Substitutions in a minibinder against the YcgL domain-containing protein IPMB12_08750

Target sequence, which may represent one domain of the protein: MWCFIYRSTKKMGSYLYIEKENDFSPVPEELMKLFGKPVFAMKLYLDDARKLAAATPQEIKQKMAEQGYFLQMLREDDFKI

Starting binder, 89 residues: PIKLKEYNYIIEHKGIEVKADAFLYDNKIVFIEMSYNGSLYLVKANLKKPGATRENIENVLAVIGDFMTDEDYEDVVKISIQVIKKVRQ

Folding the sequences together gives this model.
């Protein structure tokens, strides 16, 4: 499946995956407030063989099917100022 | 409060244009985000040391996409050094 991935302007290292470009309707309004203005980072074809840093493609696909988005948060220590 | 400045650069490397976004915190720490060879990288660099060298690079992560290869790592580092040069201009 294709995913459109956006960077958080408020929390460095947080990325939001959605199925349709610029369609944040599946994402809870409160999450979008915490996430800030999304900035497009990349388009990714999510096949099962892909090795990803935060989760497996299967886990991401499951979350996308259940809620329509996936939130990736990196370890806080990697991005401390 | 920490002052954040954002810069959006186009870096030419090996005949390829790479969009690199830099997030500068208090003129001391910069995070550089770039998409390269199908992966998204986030680089943390320290600007307390003068110049623009590998010594400024604190961390390089392939945050989205396939695992980083040695060749991709070297390219990302070189592009990041060019970003640091531009930030210091």
């Amino acid at each position: 499946m294709w995913c459109f991935i956006y960077r958080s302007t408020k929390k460095m290292g947080s990325y939001l995956y959605i199925e349709k470009e610029n369609d944040f309707s599946p994402v809870p309004e409160e999450l979008m407030k915490l996430f800030g203005k999304p900035v497009f980072a990349m388009k990714l074809y999510l096949d099962d063989a892909r090795k990803l840093a935060a989760a497996t493609p299967q886990e991401i696909k499951q979350k996308m099917a259940e809620q329509g988005y996936f939130l990736q948060m990196l370890r806080e220590d990697d991005f401390k100022i | 409060p920490i002052k954040l400045k954002e810069y959006n650069y186009i870096i030419e490397h090996k005949g390829i244009e790479v969009k690199a976004d830099a997030f500068l915190y208090d003129n001391k720490i910069v995070f550089i985000e770039m998409s390269y060879n199908g992966s998204l990288y986030l680089v943390k660099a320290n600007l307390k040391k003068p110049g623009a060298t590998r010594e400024n690079i604190e961390n390089v992560l392939a945050v989205i996409g396939d695992f980083m290869t040695d060749e991709d790592y070297e390219d990302v580092v070189k592009i990041s050094i060019q970003v640091i040069k531009k930030v210091r201009q």

The site on IPMB12_08750 includes a strand surface bearing I5, R7, Y15, M42 and Q72, the loop residues M12 and L74, a loop from R50 to A54, and the terminal segment from D78 to I81. The starting binder meets it mainly with side chains from its second through fifth strands. All structures and binding outcomes described here come from computation, not from measurement. Each variant applies substitutions to the running best, initially the starting binder, and is compared with it.

The first variant is I64W/G65I. Binder I64, on strand 5, rests against target I5, Y15 and M42, while the adjacent loop residue G65 grazes target R50, K51 and L52. The pair is expected to hurt. No reliable bound arrangement emerges, so crowding by the two larger residues is only a plausible explanation.

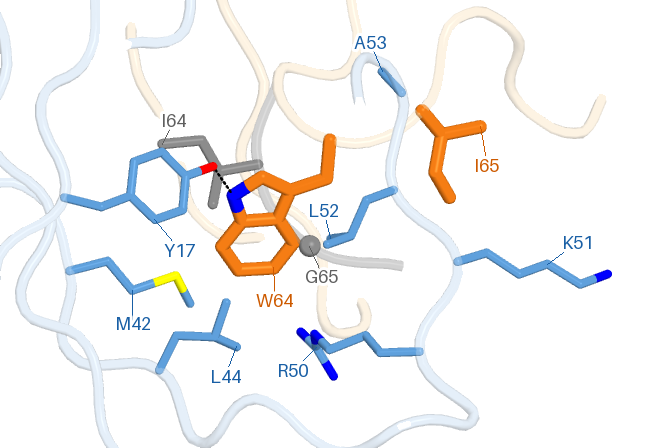
I64W/G65I near target Y17, M42 and R50 to A53, with old side chains in gray, new ones in orange and target residues in blue. In every panel, a dashed line is a polar contact in that particular model; the text goes by what most predictions agree on, which may be fewer bonds.

In F23Y/E33W, the original F23 on strand 2 touches target R7 and M12, and E33 on strand 3 forms a salt bridge with target R7 and a hydrogen bond to target Y15. Binding is predicted to weaken, and the binder cannot be placed with confidence. Trading a carboxylate for a bulky indole beside an arginine may be responsible, although the added tyrosine hydroxyl could also contribute.

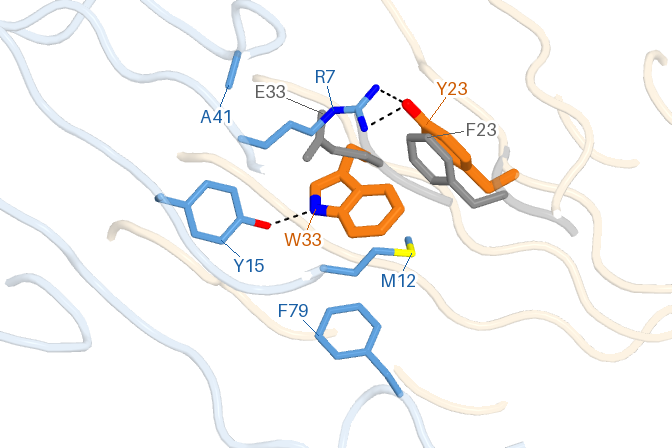
F23Y/E33W with target R7, M12 and Y15.

F31W/D66Y alters a strand 3 phenylalanine lying against target M12, F79 and I81, and a loop aspartate paired with target R50. Predicted binding is about unchanged, and the starting design remains the running best. W31 retains only target F79, Y66 merely brushes target K51, and binder L61 loses target D78. The contacts do not explain why these losses cost so little.

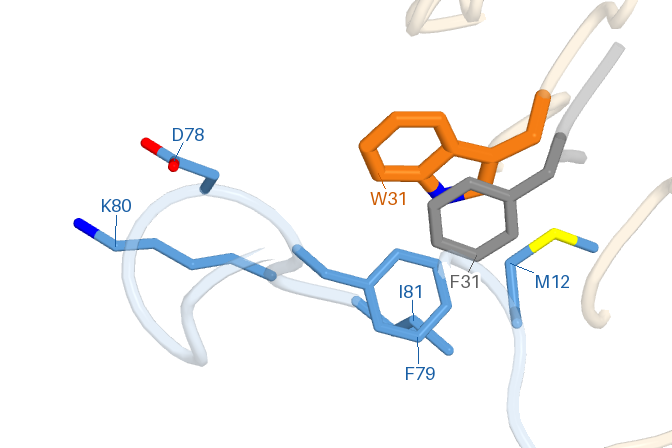
F31W with target M12, F79 and I81.

L61K replaces a strand 5 leucine that contacts target D78 and F79. The substitution is expected to help and is carried forward. K61 lies along target L74 and F79 and forms a salt bridge with target E76. Binder K44 and N59 gain contact with target F79, while binder I2 loses target I81. Lysine probably suits this mixed surface because its methylene groups can cover hydrophobic residues while its amine reaches an acidic neighbor.

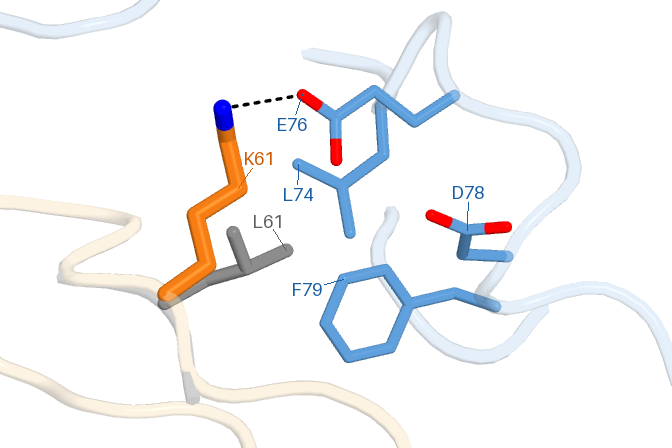
L61K with target L74, E76, D78 and F79.

F31V/L42G shortens two residues on strands 3 and 4. Both touch target M12 and F79, and F31 also reaches target I81. Weaker binding is predicted, with no dependable model of the complex. The pair may strip too much hydrophobic surface from one patch, and glycine may also destabilize the strand.

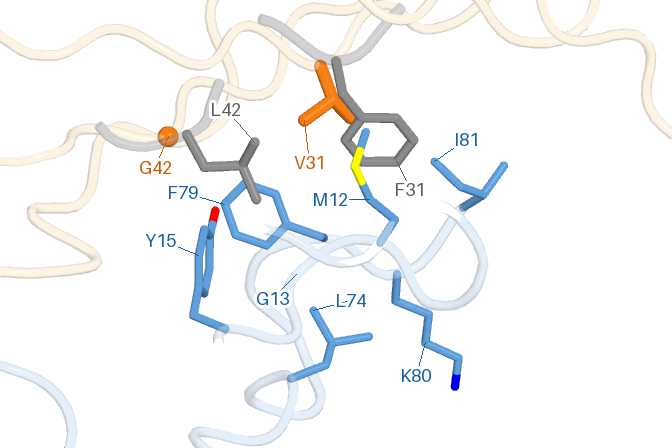
F31V/L42G with target M12, Y15, L74, F79 and I81.

E33S changes only the glutamate that links target R7 and Y15. This is expected to hurt. The bound geometry is uncertain, but serine is short and uncharged and cannot reproduce the salt bridge, which suggests that the glutamate's charge, reach or both matter.

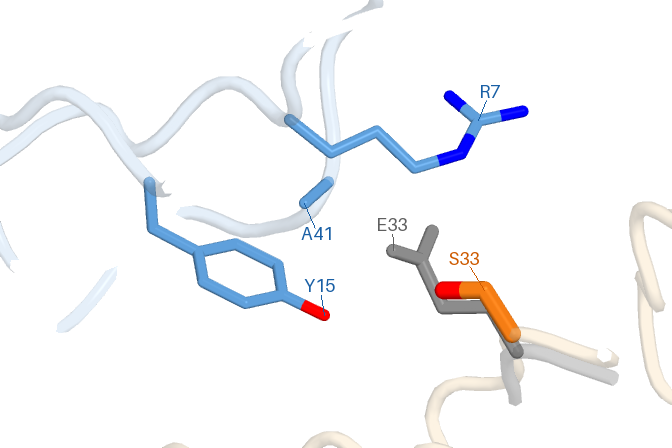
E33S with target R7, Y15 and A41.

F31I/F67P changes the phenylalanine against target M12, F79 and I81 together with a loop phenylalanine against target K51. The variant is predicted to strengthen binding greatly and becomes the running best. I31 keeps the same partners, and P67 touches target L52 as well as K51. Binder G65 gains a main-chain hydrogen bond with the backbone of target A53, and binder L42 reaches target L74, although binder E6 loses a salt bridge with target R7. Isoleucine favors strands, and proline may hold the loop in a shape suited to backbone pairing, but their contributions cannot be separated.

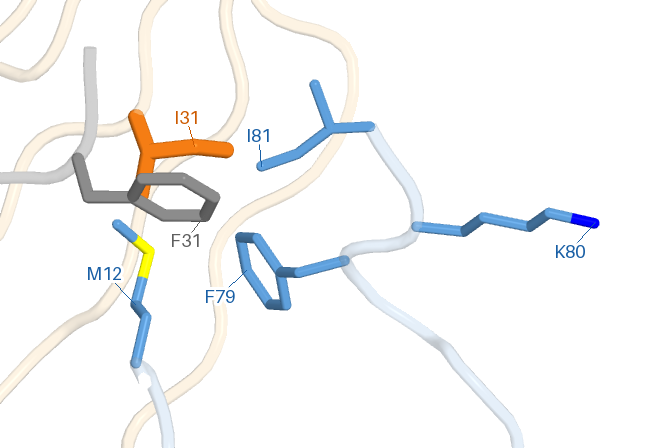
F31I with target M12, F79 and I81.

D21T replaces a strand 2 aspartate that forms a salt bridge with target R7. Stronger binding is predicted, and the substitution is kept. T21 makes only marginal contact with that arginine, but binder E6 regains its bridge to it. Binder E33 now also packs against target Y15 and binder L40 against target A41, while binder L42 loses target L74. Removing one of several acids around the arginine may ease repulsion among them, and threonine is also better suited to a strand.

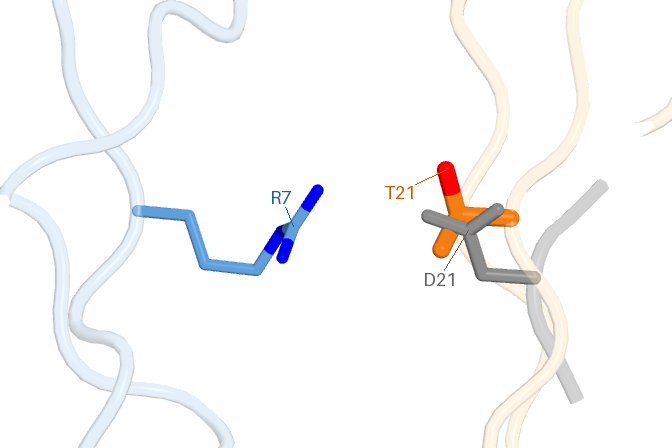
D21T with target R7.

In L40A/N59V, the strand 4 leucine starts out against target Y15 and A41, while the strand 5 asparagine touches target F79 and hydrogen bonds to the backbone of target D78. Together the substitutions are expected to hurt. A40 only skims target M42, and V59 keeps target F79 but lacks the hydrogen bond. Several contacts around target R7 and Y15 also disappear. Reduced packing, the missing polar group or both could account for the result.

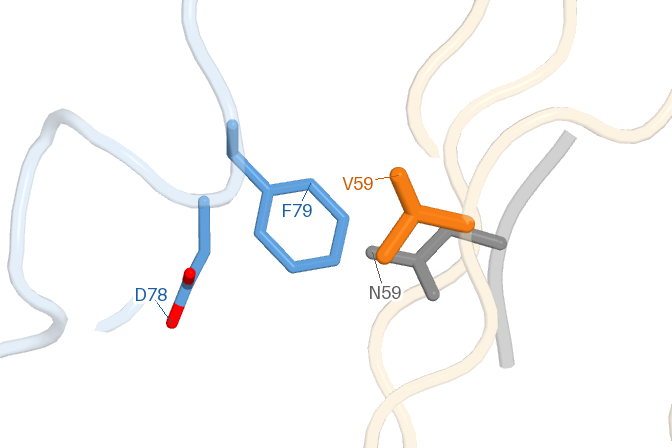
N59V with target D78 and F79.

L42F enlarges a strand 4 leucine whose partner in the running best is target F79. Binding is predicted to weaken sharply. F42 reaches target M12, Y15, L74 and F79, but binder I31 loses target M12, binder K44 loses its packing against target F79, and binder I2 replaces P1 at target I81. The ring may gain its contacts by displacing neighbors that fitted better.

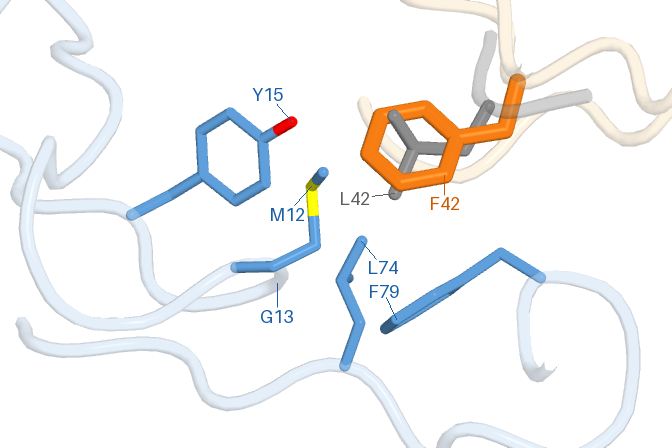
L42F with target M12, Y15, L74 and F79.

G38N adds a side chain to a binder loop at the fringe of target M42 and R50. No appreciable change in binding is predicted, and the substitution is not kept. N38 stays just as peripheral, which probably explains its lack of effect.

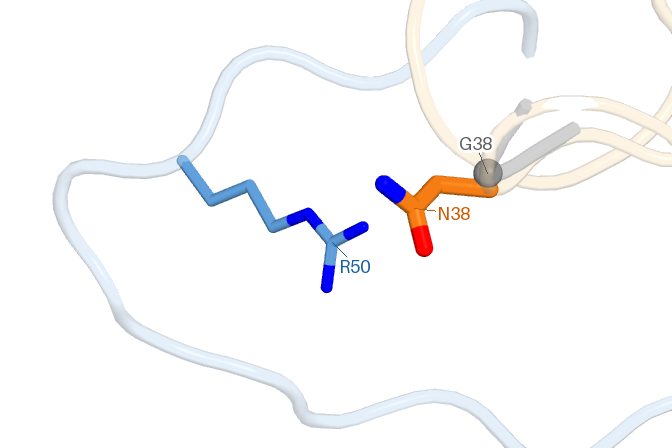
G38N with target R50.

L42F/I64F changes the leucine beside target F79 and the isoleucine that now sits among target I5, Y15, Y17 and M42. The combination is expected to hurt considerably. F42 adds target M12 and F64 adds target Q72, while binder I31 loses target M12 and F79, and binder P1 loses target I81. Crowding again seems likely. Since L42F alone carries a large predicted penalty, the effect of I64F remains unresolved.

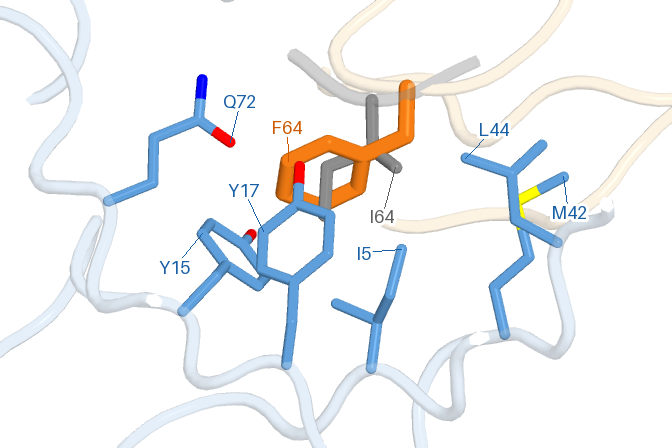
I64F with target I5, Y15, Y17, M42 and Q72.

F23Y/E33V alters the ring against target R7 and M12 and the glutamate bonded to target R7 and Y15. Much weaker binding is predicted. Y23 keeps target M12 and hydrogen bonds to target R7, but V33 scarcely reaches target Y15, and some contacts with target D78 and I81 are lost. Neither the tyrosine's hydrogen bond nor a new one from binder S35 to the backbone of target A41 appears to compensate for the missing carboxylate.

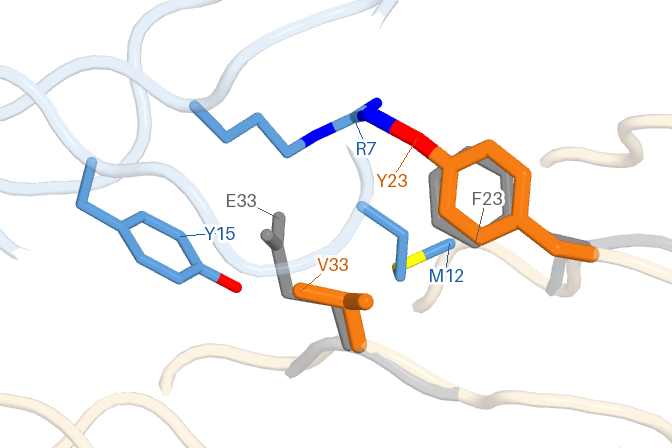
F23Y/E33V with target R7, M12 and Y15.

E6L/E33D changes two glutamates paired with target R7, one on strand 1 and the other also bonded to target Y15. This variant is predicted to weaken binding. D33 preserves the glutamate's contacts, whereas L6 gives up its salt bridge and touches target T9. Binder P1 and I29 lose target I81, among other shifts. The lost charge may be the cause, or the shorter aspartate may hold its partners at some cost to the fit elsewhere.

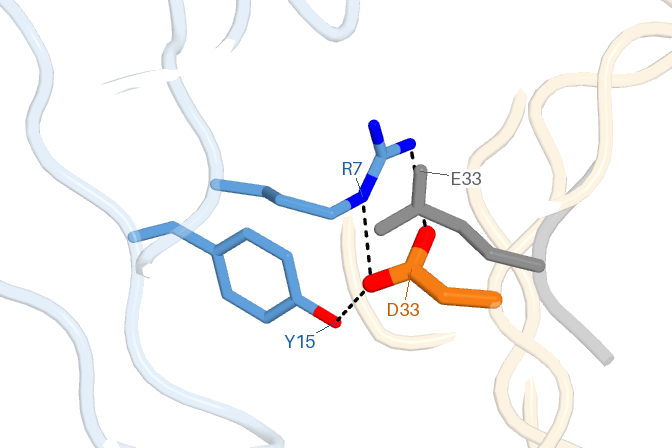
E33D with target R7 and Y15.

F23D puts a carboxylate in place of the ring lying against target R7 and M12. It is expected to hurt substantially. D23 finds no persistent partner, binder E6 loses its bridge to target R7, and packing is lost between binder I31 and target F79 and between binder E33 and target Y15. Despite the nearby arginine, this position seems to need nonpolar surface more than another negative charge.

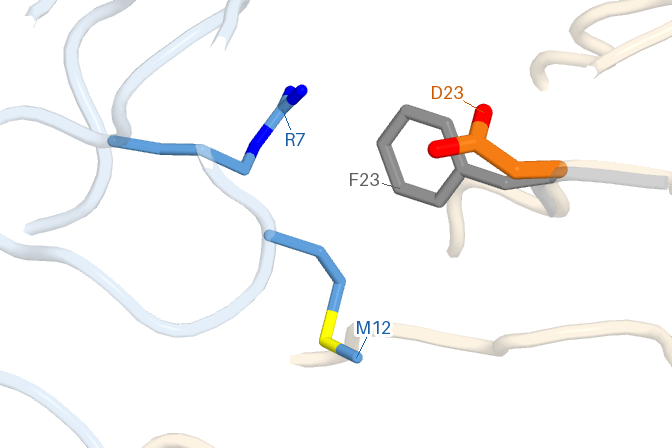
F23D with target R7 and M12.

S35V/N59Q replaces a strand 3 serine with no consistent target contact and the asparagine that engages target F79 and the backbone of target D78. The pair is expected to help and joins the running best. V35 packs against target M42 and Q59 retains the asparagine's interactions, although binder L40 loses target A41. A strand-favoring hydrophobic residue beside methionine is a plausible source of the gain, but the longer amide may contribute too.

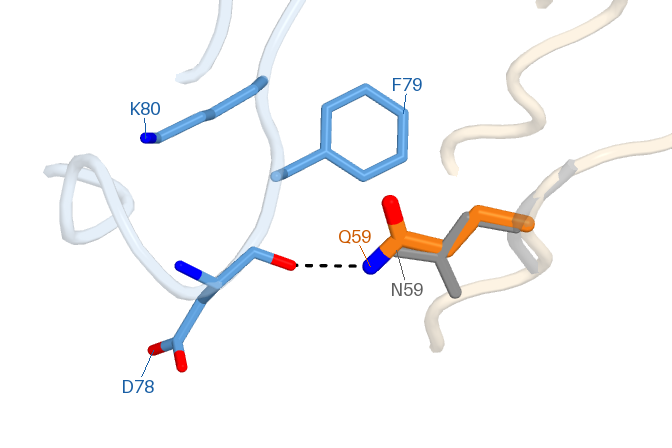
N59Q with target D78, F79 and K80.

In E33Y/G65W, aromatic residues replace the glutamate at target R7 and Y15 and the glycine whose backbone pairs with target A53. A large loss of binding is predicted, and no trustworthy placement of the binder results. Tyrosine cannot supply the salt bridge, and tryptophan may obstruct the close approach of the two backbones.

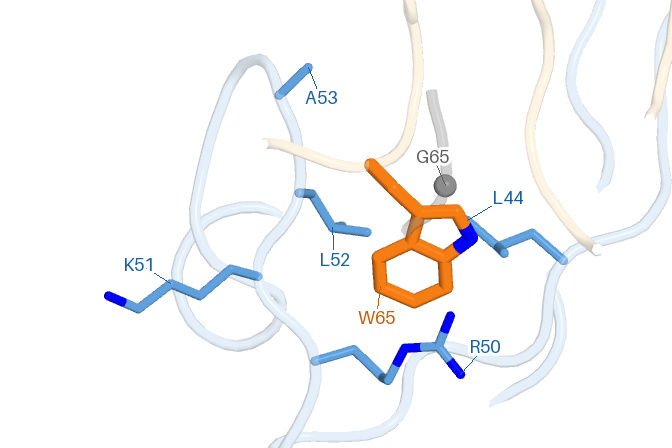
G65W with target L44 and R50 to A53.

K44N shortens a strand 4 lysine that lies along target F79 and K80 and hydrogen bonds to the latter's backbone. The substitution is predicted to weaken binding. N44 keeps the hydrogen bond and target F79 but no longer packs against target K80. Binder P1 and I29 also lose target I81, and binder E6 loses its bridge to target R7. Lysine's length may help seat the target's terminal segment.

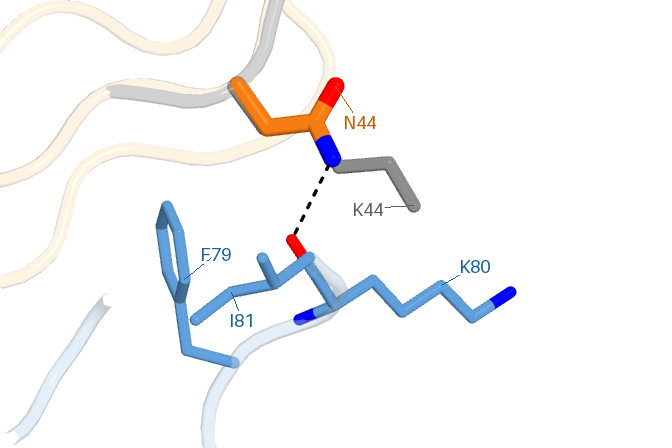
K44N with target F79, K80 and I81.

E33H/V63K changes the glutamate at target R7 and Y15 and a strand 5 valine that touches target Y15 and L74 and makes a backbone hydrogen bond to target Q72. The variant is expected to hurt greatly. H33 still touches the glutamate's partners but forms neither the salt bridge nor the hydrogen bond. K63 keeps target Y15 and Q72 but loses L74. Binder K63 and K61 both form salt bridges with target D78, while binder Q59 loses its hydrogen bond there. The new ion pairs apparently cannot offset these losses.

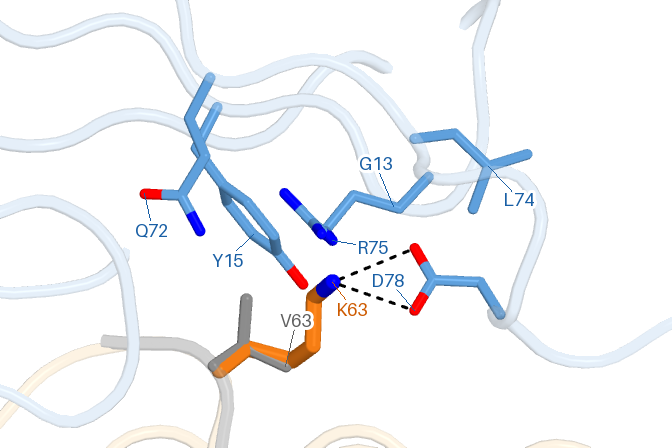
V63K with target Y15, Q72, L74 and D78.

The best design overall carries D21T/F31I/S35V/N59Q/L61K/F67P. It is predicted to bind far better than the start, and its interface is modelled with confidence.

Final binder: PIKLKEYNYIIEHKGIEVKATAFLYDNKIVIIEMVYNGSLYLVKANLKKPGATRENIEQVKAVIGDPMTDEDYEDVVKISIQVIKKVRQ

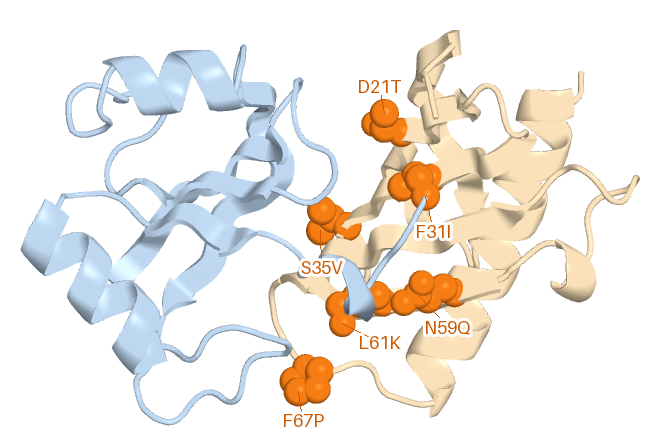
The final complex, with the target in pale blue, the binder in pale orange and side chains that differ from the start as orange spheres.

The predictions favor a binder sheet that covers this target's hydrophobic residues with moderately sized aliphatic side chains. Binder I31 and L42 meet target F79, with I31 also reaching target M12 and I81, while binder V35, L40, V63 and I64 together cover target I5, Y15, Y17, M42 and L74. Around target R7, the favored arrangement is phenylalanine at binder position 23, glutamates at 33 and probably 6, and neutral threonine at 21. Along the target's terminal segment, long side chains with polar tips are favored: binder K44, Q59 and K61 all lie against target F79, and the first two also hydrogen bond to the target backbone. The salt bridge from binder K61 to target E76 is absent from the final model, so it may not be what makes lysine useful. Binder G65, D66 and P67 engage the target loop from R50 to A53 through backbone pairing, a salt bridge and packing, respectively.

The predictions disfavor phenylalanine at binder position 42, aspartate at 23 and asparagine at 44, and every variant that replaces E33 fares worse. Bulky residues at 64 and 65, very small ones at 40 and 42, valine at 59 and lysine at 63 also look unfavorable, although they appear only in paired substitutions. Added contacts seem to offer little when they disturb the packing and polar interactions already holding target R7, Y15 and F79.